Antibody edits against a clostridial DUF4351 protein

A lone arginine stood among the many acidic side chains of a mostly helical site on the target, a DUF4351 domain-containing protein from Clostridium. The binder was an antibody Fv. All structures and binding changes here were computed predictions, not observations.

Target sequence: MTKTLFDPEVEKRGIEKGIAEGKAELLIKLLLKKFKNLPADYKDKIMNLPINAIDRIGMDIFDIDSVEELEEYFKFSE

Starting binder: VH: QITLKESGPTLVKPTQTLTLTCTFSGFLLSDSDDGTSWIRQPPGKALEWLASINLQDKKYYNPSLKSRLTVTKDTSKNQVVLTMTNMDPVDTATYYCAREDRFAFKYWGQGTLVTVSS VL: DIQMTQSPSSLSTSVGDRVTITCRASQDIGNLLAWYQQKPGKAPKLLIYDATNLQSGVASRFSGSGSGTDFTFTISSLQPEDVATYFCQQYGSRRLTFGQGTKLEIK

Co-folded model of the target and the binder:
């Protein structure tokens, strides 16, 4: 048995990354269903968003009327 | 330095329409994507969000007050304007404009007390 | 709407004491919660954003914790200048709501 079985920081980062990637992938599918198309760079920008920004877009999805409104959320990437 | 200042009447009679203006200094509204909100606080009570206006003039209203509220943005004057119809004494409050930074309100005006009485 | 239940409504304690204030959201808001300080006659001042992040220029005795529905704001050692009303605000949705506030006084 290795110490990786009991390294909570490695496990925590792995779980957080998986959750963020899963949420971003689902969000992209929902946005494509809603808008039919996304600019090519928007998919990459969404994949790089922190979880709280991804969650906020999801909570706002019924209030977002155009793809350009997504720009407001991309400032969370830095 | 970003600053916000509310202006408008401080005394309004019941049924009248209130118009408040938030004037921005230290940046141009035309150059910014951040949202602006109007928030009020009755004396001794909790803050209540009224309305927001974001980068594409997308407007959001408190549902309980939506029929009475209009928010607009005038980039030529660097201002955001709130109109609230049919004022009542229960609407007596300090009215703030505030600007988002990552959805939290980092910048606030000093507030203006609006008293609604006969 | 997401309701914010804040407690206690008021608190009187001594300089140097640890102060704890809580907010509970009626539904999961992740970490999308801010804490504000408001002194009489003044606009609110942002202290903490995203539940745990200290805003620039804010003293390190202030902290926040929690996620989901239960959130805690702490002053590690109360100072005289900390007399104010403190309140939380959720931004998990566009329909922003605030806690009722906690009035903090010194005995």
């Amino acid at each position: 048995m290795t110490k990786t079985l009991f390294d909570p920081e490695v496990e925590k980062r792995g779980i957080e990354k998986g959750i963020a990637e899963g949420k971003a992938e689902l969000l992209i599918k929902l946005l494509l269903k809603k808008f039919k198309n996304l600019p090519a760079d928007y998919k990459d920008k969404i994949m790089n968003l922190p979880i709280n920004a991804i969650d906020r877009i999801g909570m706002d999805i019924f209030d977002i009327d155009s793809v350009e409104e997504l720009e407001e959320y991309f400032k969370f990437s830095e | 330095q970003i600053t916000l200042k509310e202006s408008g009447p401080t005394l309004v009679k019941p049924t009248q329409t209130l118009t408040l203006t938030c004037t921005f200094s230290g940046f141009l509204l035309s150059d910014s994507d951040d949202g602006t909100s109007w928030i009020r606080q009755p004396p001794g009570k909790a803050l209540e969000w009224l309305a927001s206006i974001n980068l594409q003039d997308k407007k959001y209203y408190n549902p309980s007050l939506k029929s009475r509220l209009t928010v607009t943005k005038d980039t030529s004057k660097n201002q955001v304007v709130l109109t609230m119809t049919n004022m009542d004494p229960v609407d007596t409050a300090t009215y703030y404009c505030a600007r988002e930074d990552r959805f939290a309100f980092k910048y606030w005006g000093q507030g203006t007390l609006v008293t609604v009485s006969s | 709407d997401i309701q914010m239940t804040q407690s206690p409504s008021s608190l009187s304690t001594s300089v140097g004491d640890r102060v704890t204030i809580t907010c509970r959201a009626s539904q999961d808001i992740g970490n999308l919660l801010a804490w504000y300080q408001q002194k009489p006659g003044k606009a609110p001042k942002l202290l903490i954003y995203d539940a745990t992040n200290l805003q620039s220029g804010v003293a390190s005795r202030f902290s926040g914790s929690g996620s989901g529905t239960d959130f805690t704001f702490t002053i590690s050692s109360l100072q005289p200048e900390d007399v104010a009303t403190y309140f939380c605000q959720q931004y998990g949705s566009r329909r922003l709501t605030f806690g009722q506030g906690t009035k903090l006084e010194i005995k």

Binder residues carry HC (heavy chain) or LC (light chain), and unprefixed residues are the target's. Numbering is sequential along each chain, not by an antibody scheme. Each round edited the baseline, the best design so far, and was compared with it.

Round 1, HC Q56Y/F103R, was predicted to impair binding. HC Phe103, in CDR-H3, had rested against Arg56, Glu72 and Phe76, while HC Gln56 had only grazed Glu68 and Glu69. The variant could not be placed reliably. Swapping a ring for a positive charge beside Arg56 was a plausible cause.

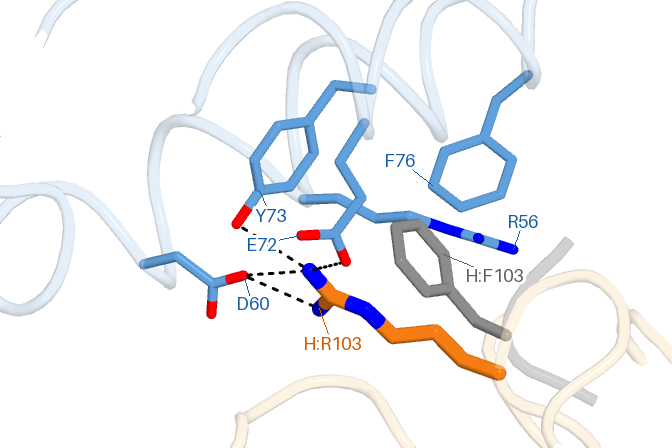
HC F103R near Arg56, Asp60, Glu72, Tyr73 and Phe76, with the old side chain gray, the new orange and target residues blue. These views use one predicted model apiece and draw its polar contacts as dashes; some don't hold up in repeat predictions, and the text doesn't count them.

In round 2, HC L55I/Q56H left predicted binding about the same and was not kept. HC Ile55 lost the leucine's packing against Glu72, apparently at little cost, and HC His56 stayed as marginal as the glutamine.

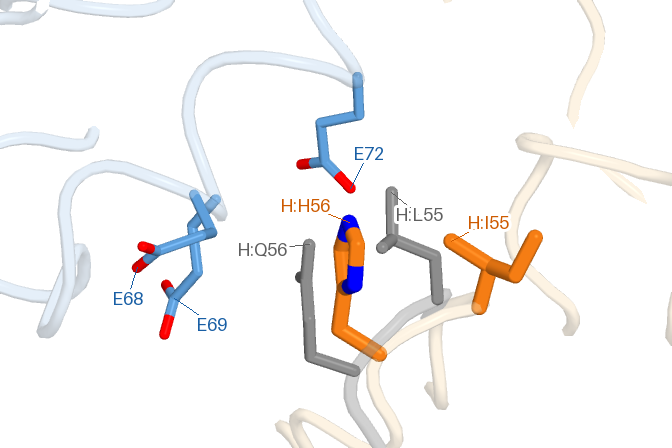
HC L55I/Q56H with Glu68, Glu69 and Glu72.

Round 3, LC S93D, was predicted to improve binding. The CDR-L3 serine had brushed Arg56, Met59 and Asp60, whereas the aspartate settled against Met59. Its negative charge may also have suited nearby Arg56, though no salt bridge appeared. This became the baseline.

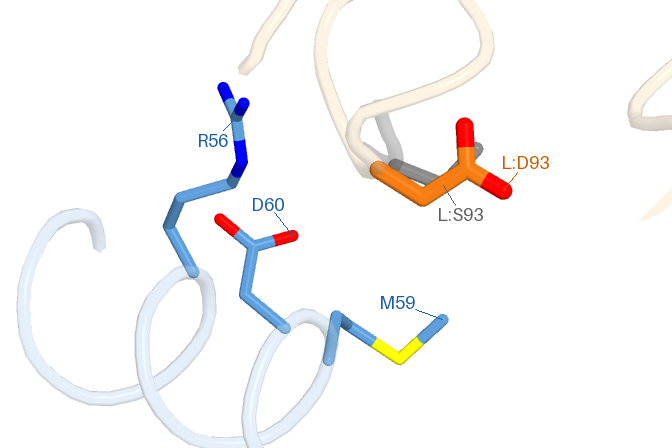
LC S93D with Arg56, Met59 and Asp60.

HC G35S/F105L, in round 4, made no clear difference by the score. HC Ser35 just reached Glu72, and HC position 105 made no lasting target contact with either side chain. Although HC Gln56 gained a hydrogen bond to the Glu68 backbone, the baseline stood.

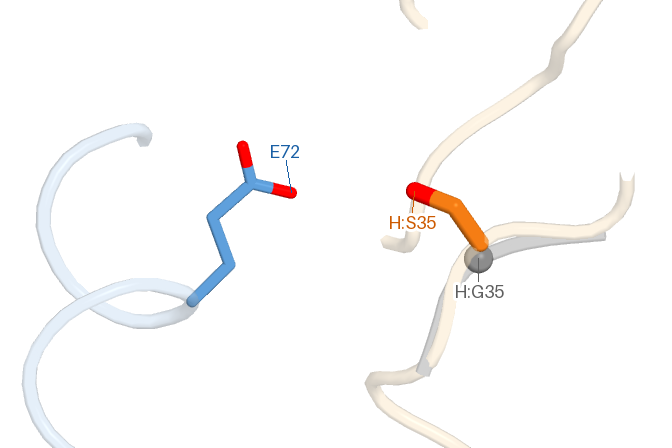
HC G35S with Glu72.

Round 5, LC L32Q/Y91A, was predicted to weaken binding. LC Leu32 had lain against Asn52 and Arg56; glutamine added a hydrogen bond to the Asn52 backbone but gave up Arg56. LC Ala91 still bonded to Arg56 through its own backbone, while HC Phe103 lost its packing on Glu72. Lost packing may have outweighed the new bond.

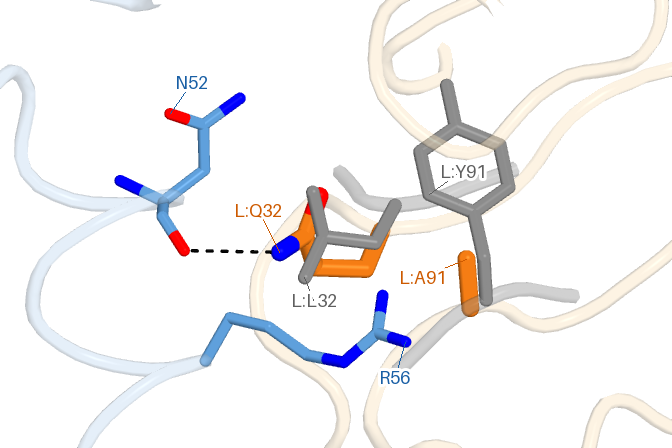
LC L32Q/Y91A with Asn52 and Arg56.

Round 6, HC F103I/LC N31Q, was far inferior by the score and gave no trustworthy pose. The phenylalanine had spanned Arg56, Glu72, Tyr73 and Phe76, while LC Asn31 had only skimmed Asn52. That made the missing ring the likelier cause, though neither edit was tested alone.

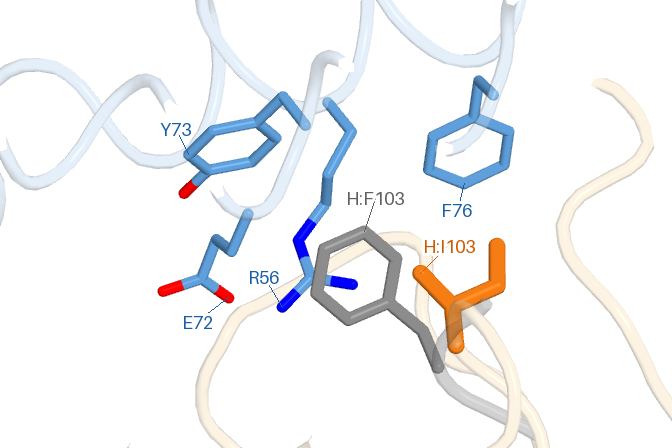
HC F103I laid onto the baseline's pose, with Arg56, Glu72, Tyr73 and Phe76.

In round 7, HC D33K/LC L96Y was predicted to strengthen binding. HC Asp33 had hovered near Glu71, Glu72 and Lys75, and reversing its charge produced a salt bridge with Glu71. Where the leucine had made no stable contact, LC Tyr96 both lay against Arg56 and hydrogen-bonded to it. HC Asp34 also gained packing on Lys75. Either edit could have helped, and both were carried forward.

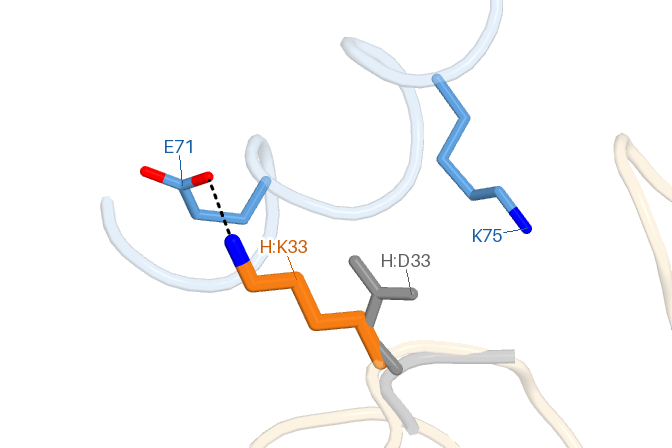
HC D33K with Glu71 and Lys75.

Round 8, HC L55V/K58Y, was predicted to diminish binding greatly. HC Lys58, in CDR-H2, had formed salt bridges with Asp65 and Glu69 and a hydrogen bond to the Asp63 backbone. Tyrosine contacted Ser66, Glu68 and Glu69 but offered this acidic patch no charge. HC Val55 lost the leucine's contact with Glu71, and the HC Lys33 bridge broke. New bonds elsewhere apparently could not compensate.

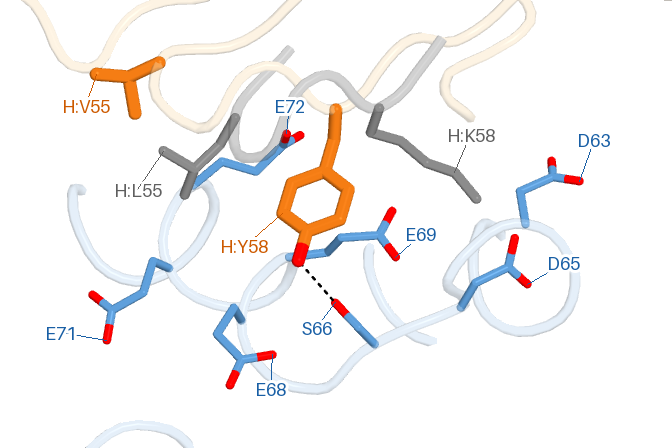
HC L55V/K58Y with Asp63, Asp65, Ser66, Glu68, Glu69, Glu71 and Glu72.

HC R102W, alone in round 9, was inferior by the score. Tryptophan kept the arginine's packing on Phe76 and added Pro50, so the contacts did not explain the result. Losing a positive charge against an acidic target may have mattered.

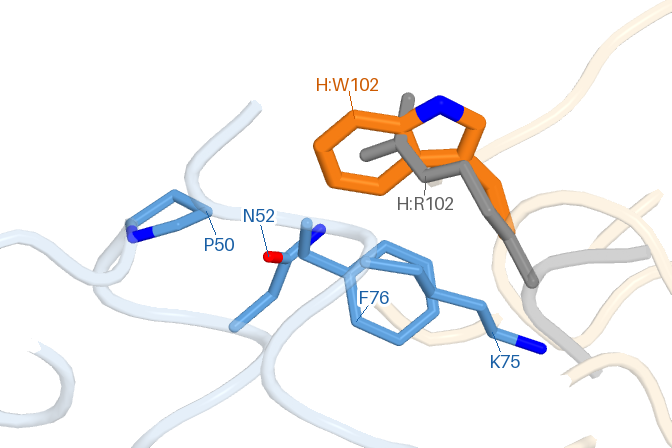
HC R102W with Pro50, Asn52, Lys75 and Phe76.

Round 10, LC G92L/D93T, was predicted to impair binding. LC Leu92 pressed against Met59, which glycine had only grazed, but LC Thr93 loosened the aspartate's contact there. The packing thus changed hands, perhaps at the price of a useful charge or glycine's backbone freedom.

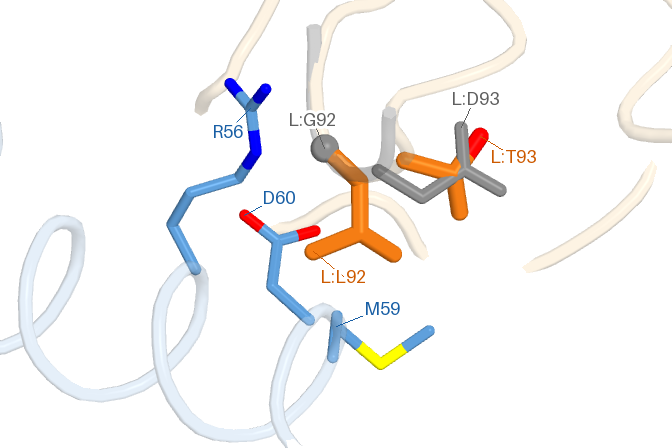
LC G92L/D93T with Arg56, Met59 and Asp60.

In round 11, HC L55F/E100Y was predicted to boost binding. HC Phe55 covered Glu71 and Glu72, where leucine had covered only Glu71. HC Glu100 had held a negative charge close to Glu72, and tyrosine replaced that likely repulsion with a hydrogen bond. Packing on Lys75 passed from HC Asp34 to HC Arg102. Both edits entered the baseline, their separate shares unknown.

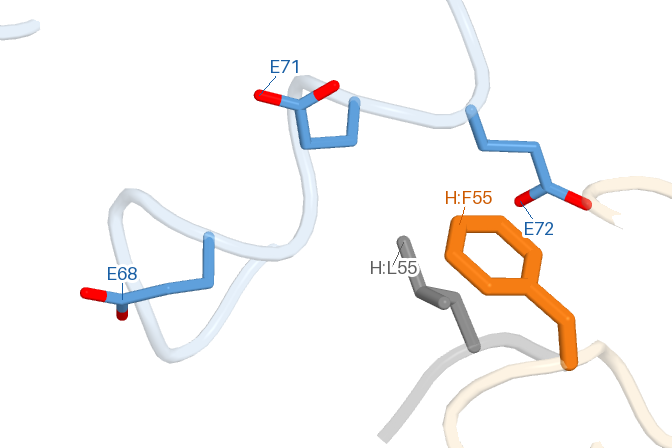
HC L55F with Glu68, Glu71 and Glu72.

Round 12, HC Y100K, was predicted to weaken binding sharply. Lysine formed a salt bridge with Glu72 in place of the tyrosine's hydrogen bond. However, HC Asn54 lost its packing on Glu72, HC Gln56 its bond to the Glu68 backbone, and HC Asp101 its bridge to Lys75. The tyrosine's shape probably supported its neighbors in a way that complementary charge could not.

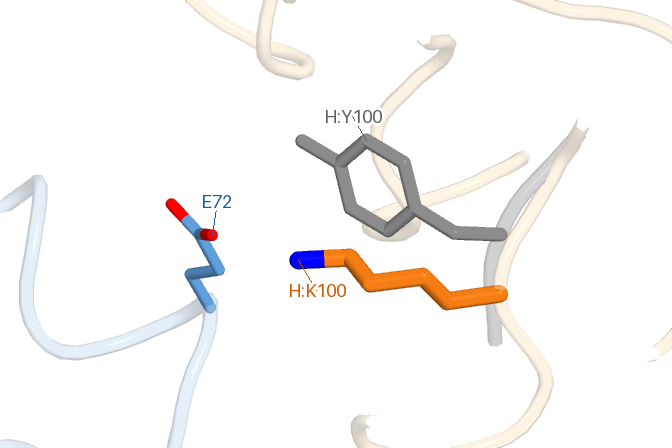
HC Y100K with Glu72.

HC F103W/LC D50A, in round 13, was far inferior by the score. Tryptophan retained the phenylalanine's partners and added a hydrogen bond to Glu72, while alanine removed only a faint contact with Asn52. HC Lys58 lost its bond to the Asp63 backbone, but the contacts did little to explain so large a drop.

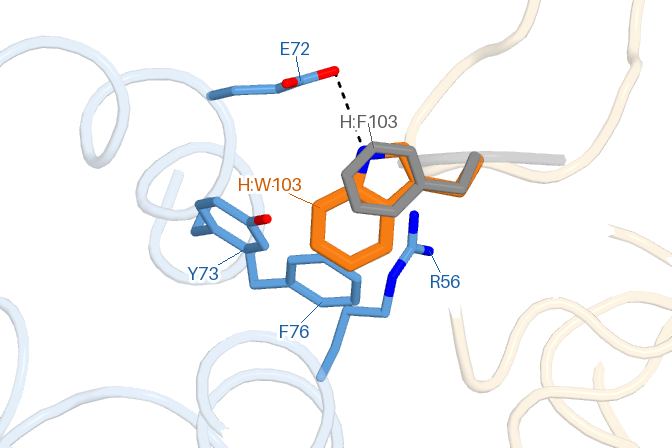
HC F103W with Arg56, Glu72, Tyr73 and Phe76.

Round 14, HC D34G/LC Y96F, was predicted to impair binding severely. Lacking the hydroxyl, LC Phe96 neither bonded to Arg56 nor stayed against it. HC Gly34 traded a light touch on Lys75 for one on Glu72. The binder shifted, and the HC Lys33 bridge to Glu71 opened. The hydroxyl may have held the pose, though glycine could also have loosened CDR-H1.

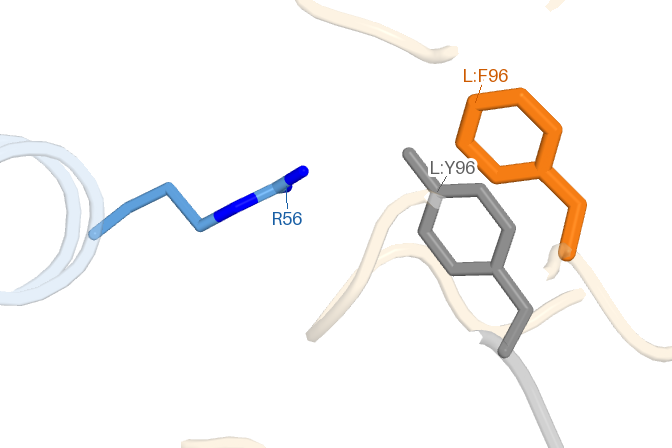
LC Y96F with Arg56.

In round 15, HC F103S/LC D50T was predicted to diminish binding steeply. Serine gave up all the ring's packing and merely brushed Ser77, while LC Thr50 met Glu78 instead of Asn52. HC Lys33 and HC Tyr100 lost their bonds to Glu71 and Glu72, respectively, suggesting disruption well beyond the edited positions.

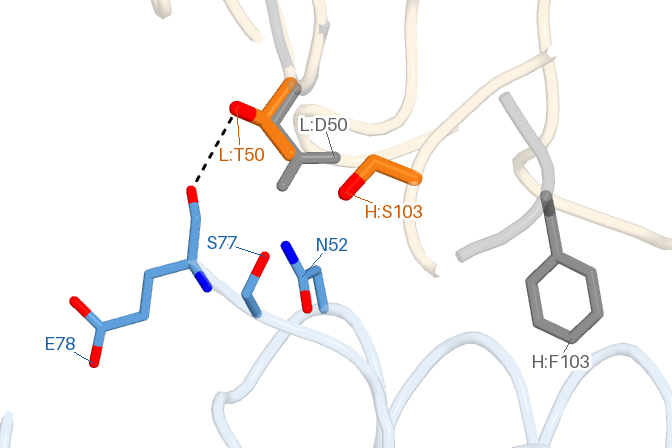
HC F103S/LC D50T with Asn52, Ser77 and Glu78, the old binder laid onto the new pose.

Round 16, HC Y100T/LC G92Q, was inferior by the score. Threonine lost the hydrogen bond to Glu72, presumably being too short to reach. LC Gln92 leaned on Met59, as leucine had in round 10, again without a net benefit for the pair.

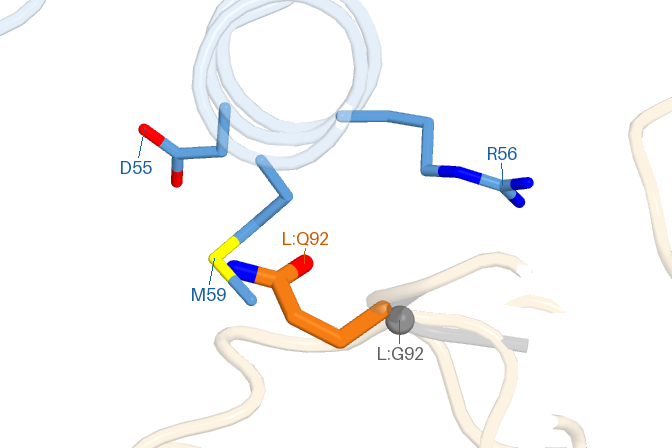
LC G92Q with Asp55, Arg56 and Met59.

HC N54S/LC L32F, in round 17, was predicted to weaken binding. HC Asn54 had both hydrogen-bonded to Glu72 and packed against it, whereas the shorter serine scarcely reached it. LC Phe32 kept the leucine's partners, Asn52, Arg56 and Phe76, but LC Tyr96 lost its bond to Arg56, possibly because the added bulk disturbed the arginine.

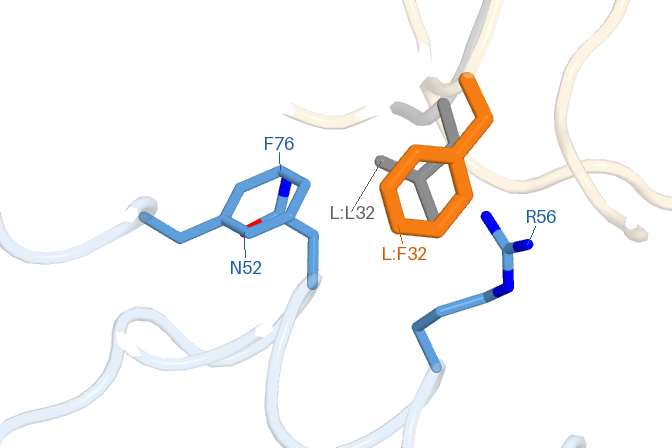
LC L32F with Asn52, Arg56 and Phe76.

Round 18, HC F55L/Y100P, was predicted to diminish binding. Leucine only grazed Glu72, and proline lost the tyrosine's bond to it. HC Asp101 and HC Arg102 also let go of Lys75, which suggested that proline had reshaped CDR-H3.

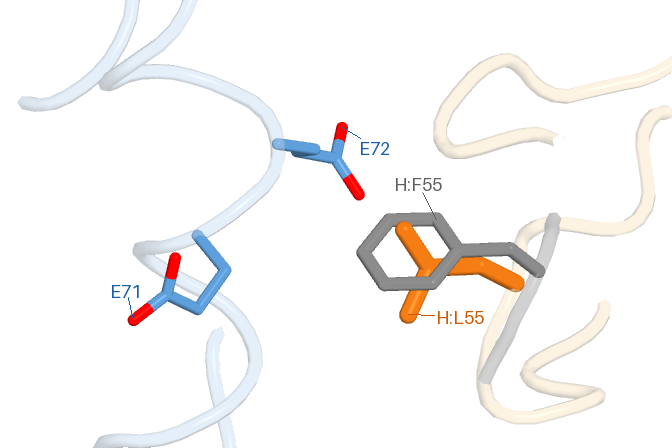
HC F55L with Glu71 and Glu72.

The best design was the round 11 baseline, carrying HC D33K/L55F/E100Y and LC S93D/L96Y. It was far superior to the start by the score, and its interface was modelled with confidence.

Final binder: VH: QITLKESGPTLVKPTQTLTLTCTFSGFLLSDSKDGTSWIRQPPGKALEWLASINFQDKKYYNPSLKSRLTVTKDTSKNQVVLTMTNMDPVDTATYYCARYDRFAFKYWGQGTLVTVSS VL: DIQMTQSPSSLSTSVGDRVTITCRASQDIGNLLAWYQQKPGKAPKLLIYDATNLQSGVASRFSGSGSGTDFTFTISSLQPEDVATYFCQQYGDRRYTFGQGTKLEIK

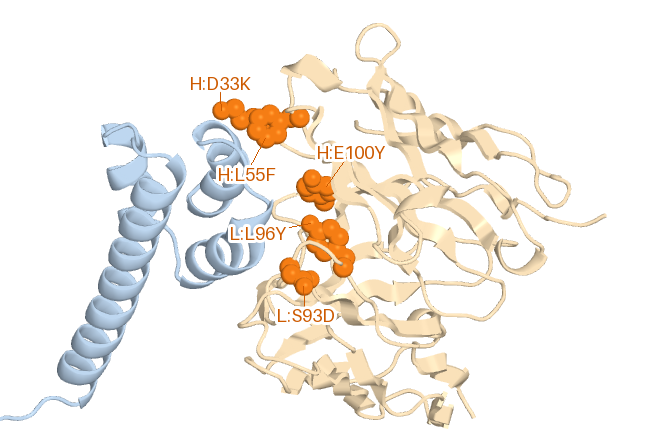
The final complex, with the target pale blue, the binder pale orange and side chains that differ from the start as orange spheres.

The predictions favored positive charge along the acidic stretch, with HC Lys33 facing Glu71 and HC Lys58 facing Asp65 and Glu69. They also preferred arginine to tryptophan at HC 102, where it joined HC Asp101 in engaging Lys75. Around Glu72 they favored neutral partners with enough reach: HC Asn54 and HC Tyr100 for hydrogen bonds, and HC Phe55 for packing. Around Arg56 they favored HC Phe103, LC Leu32 and the hydroxyl-bearing LC Tyr96, with LC Asp93 beside Met59.

The predictions disfavored charged, short or proline residues at HC 100, bulk at LC 92, and every replacement tried for HC Phe103, although most of that evidence came from paired edits. An added contact was seldom enough to improve predicted binding when it came at the expense of established ones.